The target, a eukaryotic acyl carrier protein: MASALRGALLCHLRVPVALSRSNWDPLGSVARFMSSGHDDHLTKEEVIHRVLDVVKSFPKVDPSKVTPDVHFQKDLGLDSLDSVEIVMALEEEFKLEIPDKEADKIDSCNLAIEYIHNHPLAS

The starting binder, a nanobody: QVQLQESGGGLVQPGGSLRLSCAASGFTLSDYRMYWVRQAPGEGREWVSVIRPGGGKAYYADSVKGRFTIARDNVKNTLYLLMDSLKSDDTAVYYCAARSAGYFGSLFDTHWGQGTQVTVSS

Co-folded model of the target and the binder:
């Protein structure tokens, strides 16, 4: 016996033939709908990669010297404004606001990576 | 045309206060990183403060932390520098500058004002 609920479910399940372009679109939509802020947490490897890419894009920086442990001023020869601009670029990349006290501490890639990876709102 | 015009400079005694203004035209000030930069006689340019787009976080050089405040008025499309506890070492021409949003703007995207003189003298 078909019910009105089954009829509505069938209408809801009609998807276009281009479903393959959204490989997981039905499941992805459900996952997105059901996801919490914790499900959007970045992996440390992703944070490392994106932090290094931001630092390497800075015009004064030699990309070959950029490592996950590199110090902005001591190792890359940057000045205090360069360090501030790198922190601002990281805030823009990860959509964060970093409080003054924490921003003042971020003088190396490794400190940036740790702060961002542990930040619940980083994306 | 993008234009920046500073005003509010002048002569002030040590310990005094000034407010600098930077009126922007030809662009929306809140879409840009906005800077205050100063140049003392016989010296290179020294950054003073920077504020992120959208009324976001502000940053200050160590030499002015706790004494200067950068502020933005989006209605008037104007940037301010509130300077308190002025010292003779603050004597300089003060410039505002704008760079497009993003990691680092190109050199050709930096727009400068003409500067306003601040003199701190007893």
């Amino acid at each position: 016996m078909a019910s009105a609920l089954r009829g509505a479910l069938l209408c809801h399940l009609r998807v276009p033939v281009a479903l393959s372009r959204s490989n997981w679109d039905p499941l992805g939509s459900v996952a997105r709908f059901m996801s919490s802020g914790h499900d959007d947490h970045l992996t440390k490897e992703e944070v490392i990669h994106r932090v290094l890419d931001v630092v390497k894009s800075f015009p004064k920086v030699d990309p070959s010297k950029v490592t996950p442990d590199v110090h902005f001023q001591k190792d890359l020869g940057l000045d205090s404004l360069d360090s501030v601009e790198i922190v601002m670029a990281l805030e823009e990349e990860f959509k964060l606001e970093i409080p003054d006290k924490e921003a003042d501490k971020i003088d190396s890639c490794n400190l940036a990576i740790e702060y961002i990876h542990n930040h619940p709102l980083a994306s | 045309q993008v234009q920046l015009q500073e005003s509010g400079g002048g002569l002030v005694q040590p310990g005094g206060s000034l407010r600098l203004s930077c009126a922007a035209s030809g662009f929306t000030l809140s879409d840009y990183r906005m800077y205050w930069v100063r140049q003392a006689p016989g010296e290179g340019r020294e950054w003073v403060s920077v504020i992120r787009p959208g009324g976001g976080k502000a940053y200050y050089a160590d030499s002015v932390k706790g004494r200067f405040t950068i502020a933005r008025d989006n209605v008037k499309n104007t940037l301010y520098l509130l300077m308190d506890s002025l010292k003779s070492d603050d004597t300089a021409v003060y410039y505002c500058a704008a760079r497009s949003a993003g990691y680092f703007g190109s050199l050709f995207d930096t727009h400068w004002g003409q500067g306003t003189q601040v003199t701190v003298s007893s």

The site was a largely helical surface on which the target's hydrophobic Leu81, Val84, Met88 and Ala89 lay among the acidic Glu85, Glu91 and Glu92. The nanobody's second complementarity-determining region (CDR2) reached the target segment from Glu97 to Asp100, while CDR3 covered a patch around target Phe58 and Pro59. Residues are numbered sequentially along each chain, not by an antibody scheme. All structures and binding effects described here were predicted by computation rather than measured.

## Mutant 1: Position 35

Tyr35 to Arg replaced a CDR1 residue that hydrogen-bonded to target Glu85. It was predicted to diminish binding relative to the starting design, which remained the running best. The mutant could not be placed reliably on the target. Although arginine can pair with glutamate, it may have fitted this position less well than the rigid tyrosine ring.

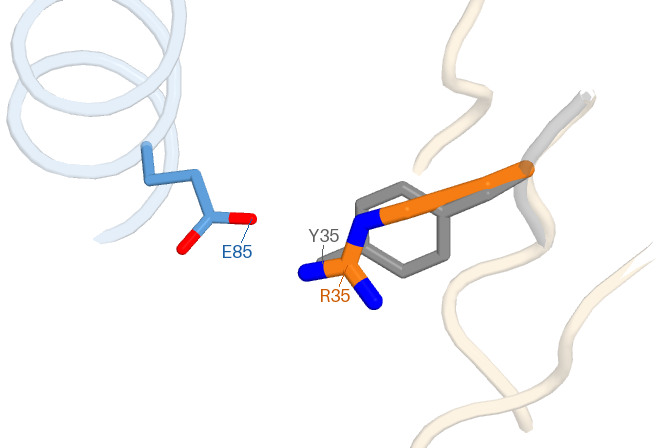
Tyr35 to Arg overlaid on the earlier pose, with the old side chain gray, the new one orange and target Glu85 blue. Here and below, any dashes link polar atoms that lie close in one sampled model; the description keeps to bonds found in a majority of the models.

## Mutant 2: Position 101

Ala101 to Pro altered a CDR3 residue with no consistent target contact. The replacement was predicted to be neutral and was not kept. Proline made no steady contact either, while binder Arg33 lost its salt bridge to target Glu92 and binder Tyr103 lost contact with target Ala89 and Glu93. Those interactions were apparently dispensable here.

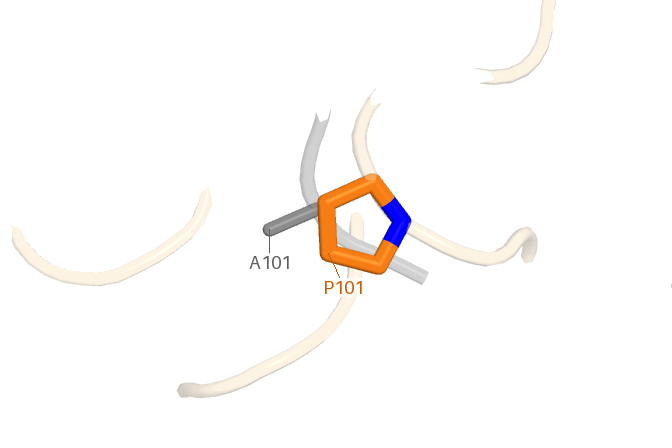
Ala101 to Pro, with no target residue near enough to be drawn.

## Mutant 3: Positions 50 and 104

Val50 to Ile was combined with Phe104 to Val. The original valine lay against target Met88, and the phenylalanine against target Ser57, Phe58, Pro59, Glu85, Ile86 and Ala89. The pair underperformed in silico and was discarded. No dependable binding geometry emerged, so lost aromatic packing and crowding near target Met88 were both possible causes.

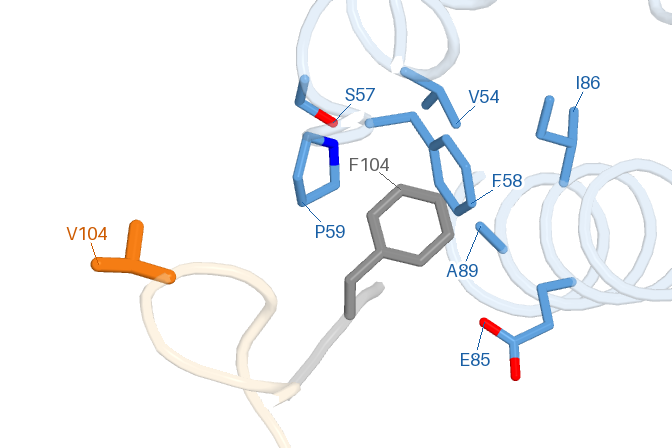
Phe104 to Val overlaid on the earlier pose, among target residues including Phe58, Pro59 and Ile86.

## Mutant 4: Positions 33 and 104

Arg33 to His replaced a CDR1 residue that touched target Met88 and formed a salt bridge with Glu92, while Phe104 to Lys removed the ring beside target Phe58. Together they were predicted to be neutral, leaving the running best unchanged. Histidine kept the Met88 contact and hydrogen-bonded to Glu92, whereas lysine only grazed target Glu93. The nanobody shifted, and its Tyr103 gained a backbone hydrogen bond to target Glu92, which perhaps helped offset the lost packing.

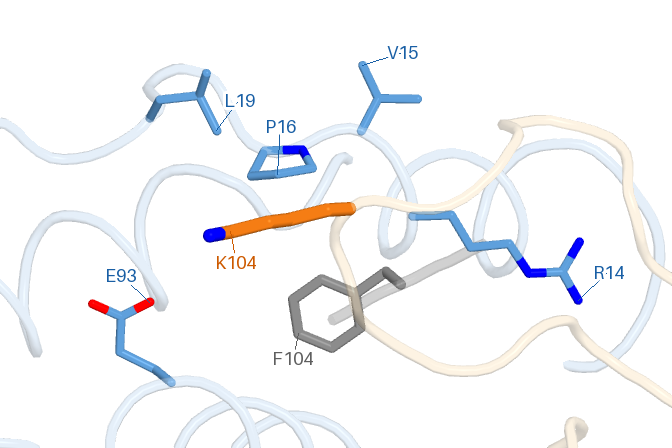
Phe104 to Lys, with the old binder overlaid on the new pose, near target Arg14, Val15, Pro16, Leu19 and Glu93.

## Mutant 5: Positions 35 and 103

Tyr35 to Arg, opposite target Glu85, recurred with Tyr103 to Trp. Binder Tyr103 had touched target Val54 and Ala89 and hydrogen-bonded to Glu93. The combination was expected to reduce affinity and was dropped. Its placement was uncertain, and because the arginine had been unfavorable alone, the tryptophan could not be judged.

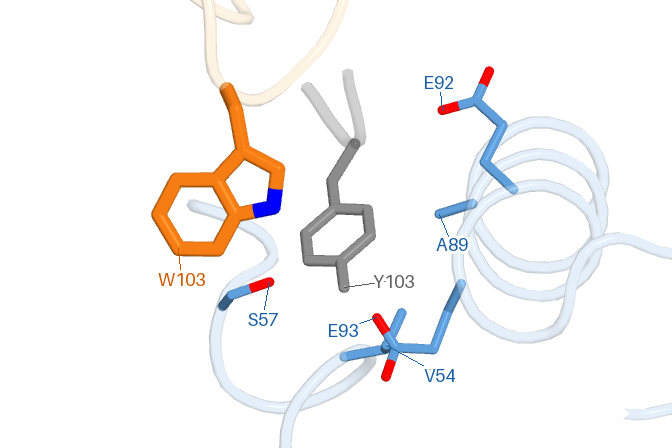
Tyr103 to Trp overlaid on the earlier pose, near target Val54, Ser57, Ala89, Glu92 and Glu93.

## Mutant 6: Position 57

Lys57 to Asn shortened a CDR2 side chain that lay against target Ile98 and formed a salt bridge with Asp100. It was predicted to boost binding, and the mutant became the running best. Asparagine hydrogen-bonded to target Glu91 and the Ile98 backbone. Binder Tyr59 gained a bond to that same backbone and contact with target Asp100, and binder Arg33 gained a salt bridge to target Glu85. The compact amide probably let CDR2 fit more closely, outweighing the lost charge pair.

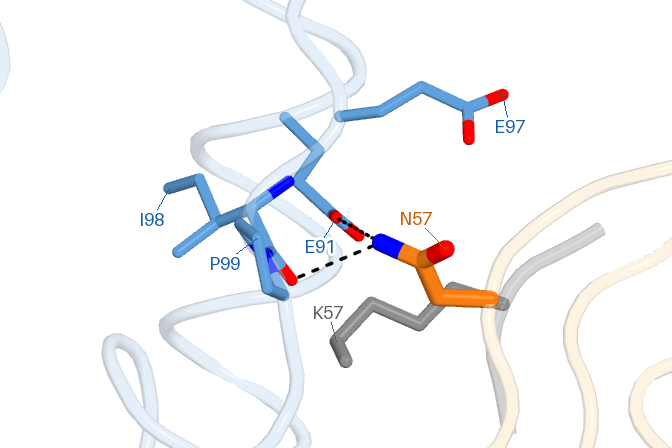
Lys57 to Asn, with the old binder overlaid on the new pose, beside target Glu91, Glu97, Ile98 and Pro99.

## Mutant 7: Position 52

Arg52 to Asn shortened another CDR2 side chain, which touched target Met88 and formed a salt bridge with Glu91. Predicted binding was essentially unchanged, and arginine was retained. Asparagine hydrogen-bonded to Glu91, suggesting that this target carboxylate could accept a neutral partner about as well as a charged one.

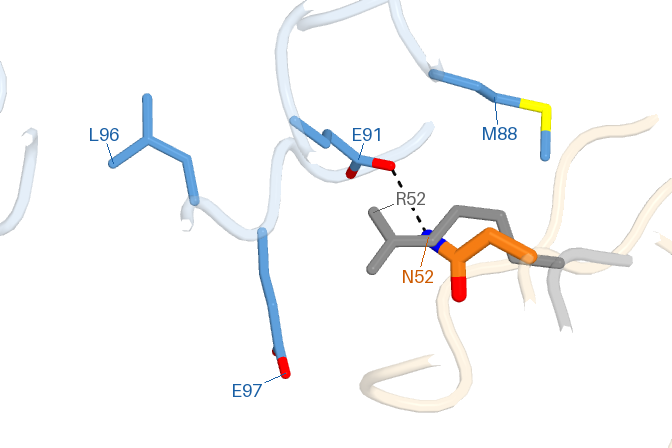
Arg52 to Asn beside target Met88, Glu91, Leu96 and Glu97.

## Mutant 8: Positions 35, 59 and 107

Tyr35 to Lys, Tyr59 to Trp and Leu107 to Ser were made together. Tyr35 had bonded to target Glu85, and Leu107 had touched target Pro59. Tyr59 had rested against target Val84, Met88, Asp100 and Ala103 while hydrogen-bonding to Glu91 and the Ile98 backbone. The mutant was predicted to be strongly deleterious and was rejected. It gave no trustworthy complex. Tryptophan is bulkier than tyrosine and lacks its hydroxyl, a plausible cost, but any of the replacements could have contributed.

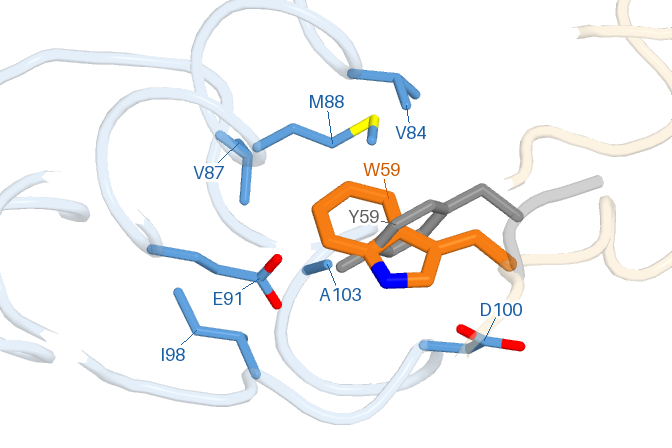
Tyr59 to Trp among target residues including Val84, Met88, Glu91 and Ile98.

## Mutant 9: Positions 58 and 104

Ala58 to Arg enlarged a residue in marginal contact with target Asp100, and Phe104 to Thr removed the ring lying on target Ser57, Phe58 and Pro59. The pair was predicted to diminish binding and was not carried forward. The binding geometry was unresolved, although a small polar threonine would probably have covered that patch poorly.

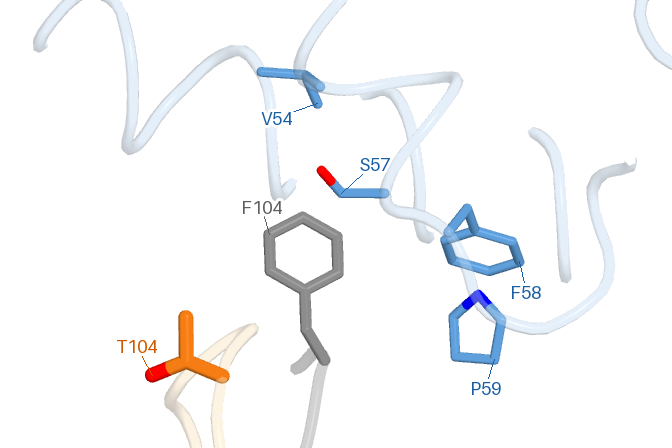
Phe104 to Thr overlaid on the earlier pose, near target Val54, Ser57, Phe58 and Pro59.

## Mutant 10: Positions 52 and 105

Arg52 to Lys, facing target Met88 and Glu91, accompanied Gly105 to Pro at a CDR3 position without persistent contacts. This mutant outperformed the running best in silico and took its place. Lysine preserved the packing and the Glu91 salt bridge, while proline remained out of steady contact. Binder Tyr59 gained packing against target Glu91, and binder Asn57 lost its hydrogen bond to it. These exchanges did not clearly explain the gain; proline may have stiffened CDR3, but neither replacement was tested alone.

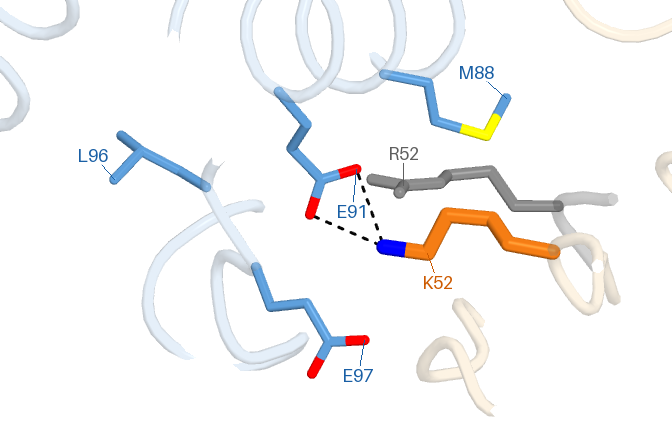
Arg52 to Lys beside target Met88, Glu91, Leu96 and Glu97.

## Mutant 11: Positions 35, 59 and 103

Tyr35 to Ile, Tyr59 to Phe and Tyr103 to Leu changed residues that hydrogen-bonded, respectively, to target Glu85, to Glu91 and the Ile98 backbone, and to Glu93. The set was expected to reduce affinity sharply and was discarded. The nanobody could not be positioned with confidence. None of the new side chains could donate a hydrogen bond, so the target's carboxylates may have been left without partners.

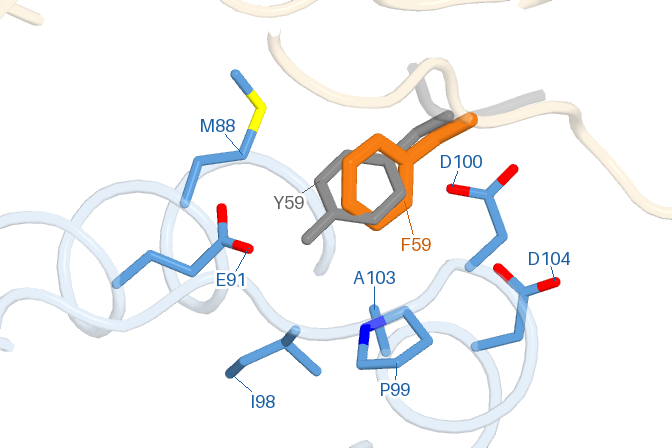
Tyr59 to Phe among target residues including Met88, Glu91, Ile98 and Asp100.

## Mutant 12: Positions 33 and 56

Arg33 to Phe was paired with Gly56 to Arg. Arg33 had touched target Met88 and formed salt bridges with Glu85 and Glu92, whereas Gly56 only brushed target Glu97. The pair was predicted to be neutral and was not adopted. Phenylalanine kept the Met88 contact, and the new arginine scarcely reached Glu97. At target Glu91, binder Asn57 regained its hydrogen bond and binder Tyr59 lost its packing. Covering the methionine seemed more important at binder position 33 than carrying a charge.

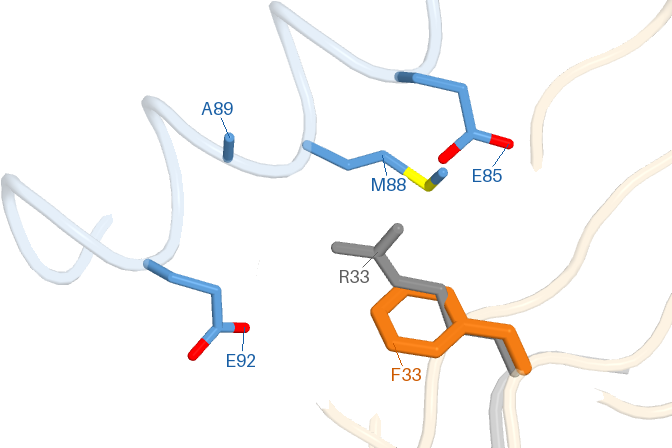
Arg33 to Phe beside target Glu85, Met88, Ala89 and Glu92.

## Mutant 13: Positions 56, 57 and 103

This mutant combined Gly56 to Phe, Asn57 to Pro and Tyr103 to Glu. Gly56 had skimmed target Glu97, Asn57 had bonded to the target Ile98 backbone, and Tyr103 had contacted target Val54, Ala89, Glu92 and Glu93. It underperformed by a wide margin in silico and was rejected. Phenylalanine added little contact, and proline lay against target Glu97 and Pro99 without the former hydrogen bond. Glutamate made only slight contact with target Ala89 and Glu92. The missing bond and charge repulsion were both plausible causes.

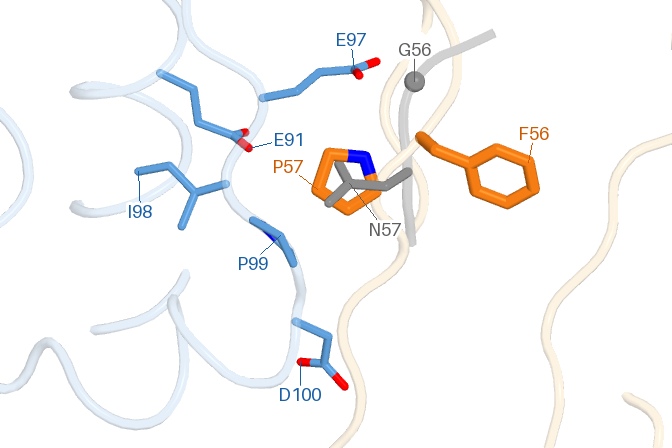
Asn57 to Pro and Gly56 to Phe near target Glu91 and Glu97 through Asp100.

## Mutant 14: Positions 55, 56 and 58

Gly55 to Ala, Gly56 to Tyr and Ala58 to Gly altered the edge of the interface, where the glycines lightly touched target Glu97 and the alanine grazed target Asp100. They were predicted to diminish binding greatly and were not kept. No reliable complex was obtained. With so little direct contact at stake, the cause may have been a distorted CDR2 turn, since glycine permits backbone angles that other residues disfavor.

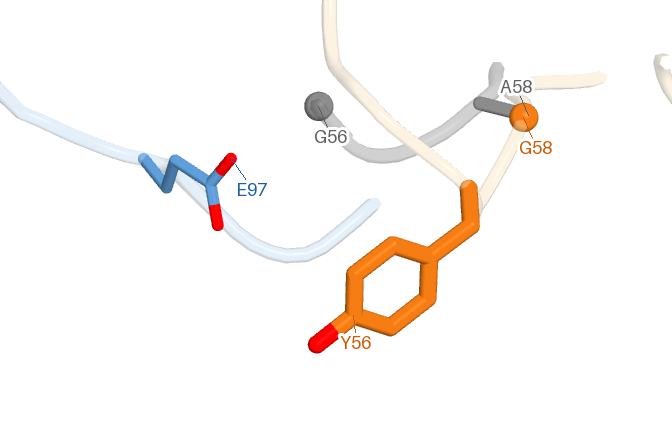
Gly56 to Tyr and Ala58 to Gly overlaid on the earlier pose, near target Glu97.

## Mutant 15: Positions 57 and 104

Asn57 to Trp changed a partner of the target Ile98 backbone, and Phe104 to Leu changed the residue covering target Ser57, Phe58 and Pro59. The pair was predicted to be deleterious, and the running best stood. Tryptophan rested on target Glu97 and Pro99 without the hydrogen bond, and leucine reached only target Ser57. Either loss could have accounted for the result.

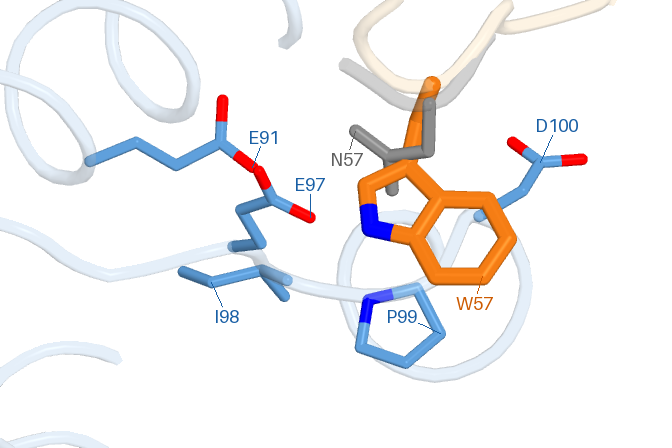
Asn57 to Trp near target Glu91 and Glu97 through Asp100.

## Mutant 16: Positions 29, 33 and 101

Leu29 to Ile, Arg33 to Tyr and Ala101 to Pro came together. Leu29 had no regular target contact, Arg33 engaged target Glu85, Met88 and Glu92, and Ala101 just reached target Glu92. The combination was expected to enhance affinity and became the running best. Tyrosine gave up the salt bridges but lay against Met88 and Glu92 and hydrogen-bonded to the latter, while isoleucine and proline added no contacts. Binder Phe104 gained contact with target Val54, although binder Tyr59 and Tyr103 lost some packing. A ring with a hydroxyl plausibly suited the neighboring methionine and glutamate, but its contribution was not isolated.

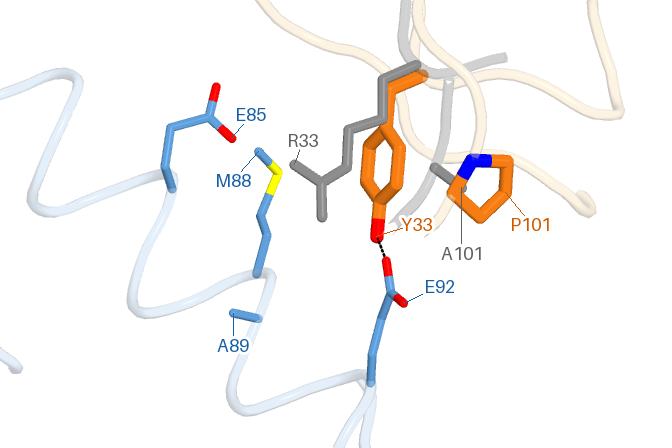
Arg33 to Tyr and Ala101 to Pro beside target Glu85, Met88, Ala89 and Glu92.

## Mutant 17: Positions 33, 59 and 103

Tyr33 to His, Tyr59 to Phe and Tyr103 to Phe were combined. Tyr33 had hydrogen-bonded to target Glu92, and Tyr59 to target Glu91 and the Ile98 backbone, while Tyr103 no longer made steady contact. The mutant was predicted to be strongly deleterious and was discarded. In a shifted pose, His33 still touched target Met88, Phe59 retained its packing, and Phe103 met target Met88, Ala89 and Glu92. However, the hydrogen bonds from binder positions 33 and 59 disappeared, and binder Phe104 lost contact with target Val54 and Ala89. Nonpolar contact apparently could not make up for these losses.

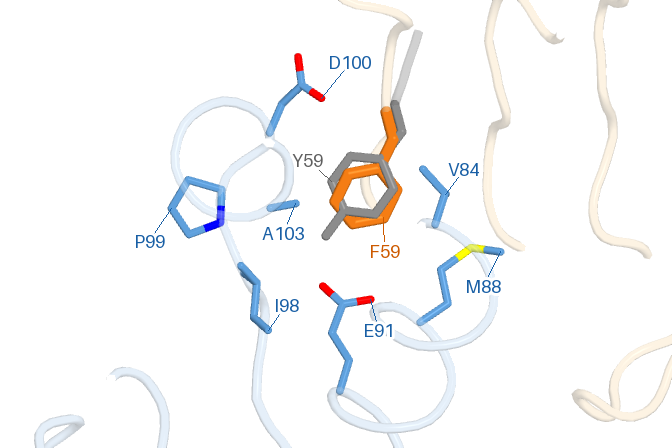
Tyr59 to Phe among target residues including Val84, Met88, Glu91 and Ile98.

## The resulting design

The best design overall was mutant 16: QVQLQESGGGLVQPGGSLRLSCAASGFTISDYYMYWVRQAPGEGREWVSVIKPGGGNAYYADSVKGRFTIARDNVKNTLYLLMDSLKSDDTAVYYCAARSPGYFPSLFDTHWGQGTQVTVSS

It carried Leu29 to Ile, Arg33 to Tyr, Arg52 to Lys, Lys57 to Asn, Ala101 to Pro and Gly105 to Pro. It far outperformed the starting nanobody in silico, although its interface was predicted with only moderate confidence.

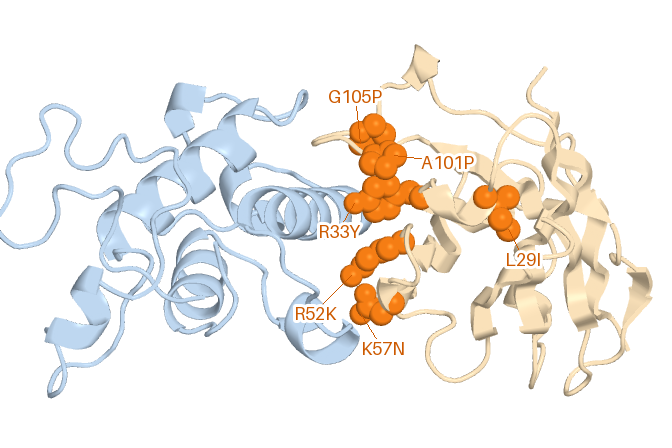
The final complex, with the target pale blue, the binder pale orange and side chains that differ from the start as orange spheres.

The predictions favored side chains that covered the surface around target Met88 while hydrogen-bonding to the surrounding glutamates. Binder Tyr33, Tyr35 and Tyr59 paired with target Glu92, Glu85 and Glu91, respectively. In CDR2, compact asparagine at position 57 gave the only gain traced to a single replacement, and position 52 accepted several hydrogen-bond donors to target Glu91. Binder Trp47, Val50 and Phe104 supplied hydrophobic contact, although one shifted pose tolerated loss of the phenylalanine. Binder Lys65 and Arg99 formed salt bridges but were never varied.

The predictions argued against arginine at binder position 35. They also disfavored combinations that replaced Tyr59, put proline or tryptophan at 57, changed both Gly55 and Gly56, placed glutamate at 103, or reduced Phe104 to valine, threonine or leucine. Despite the acidity of the site, well-placed neutral hydrogen-bond donors and aromatic rings appeared to serve better than added positive charge.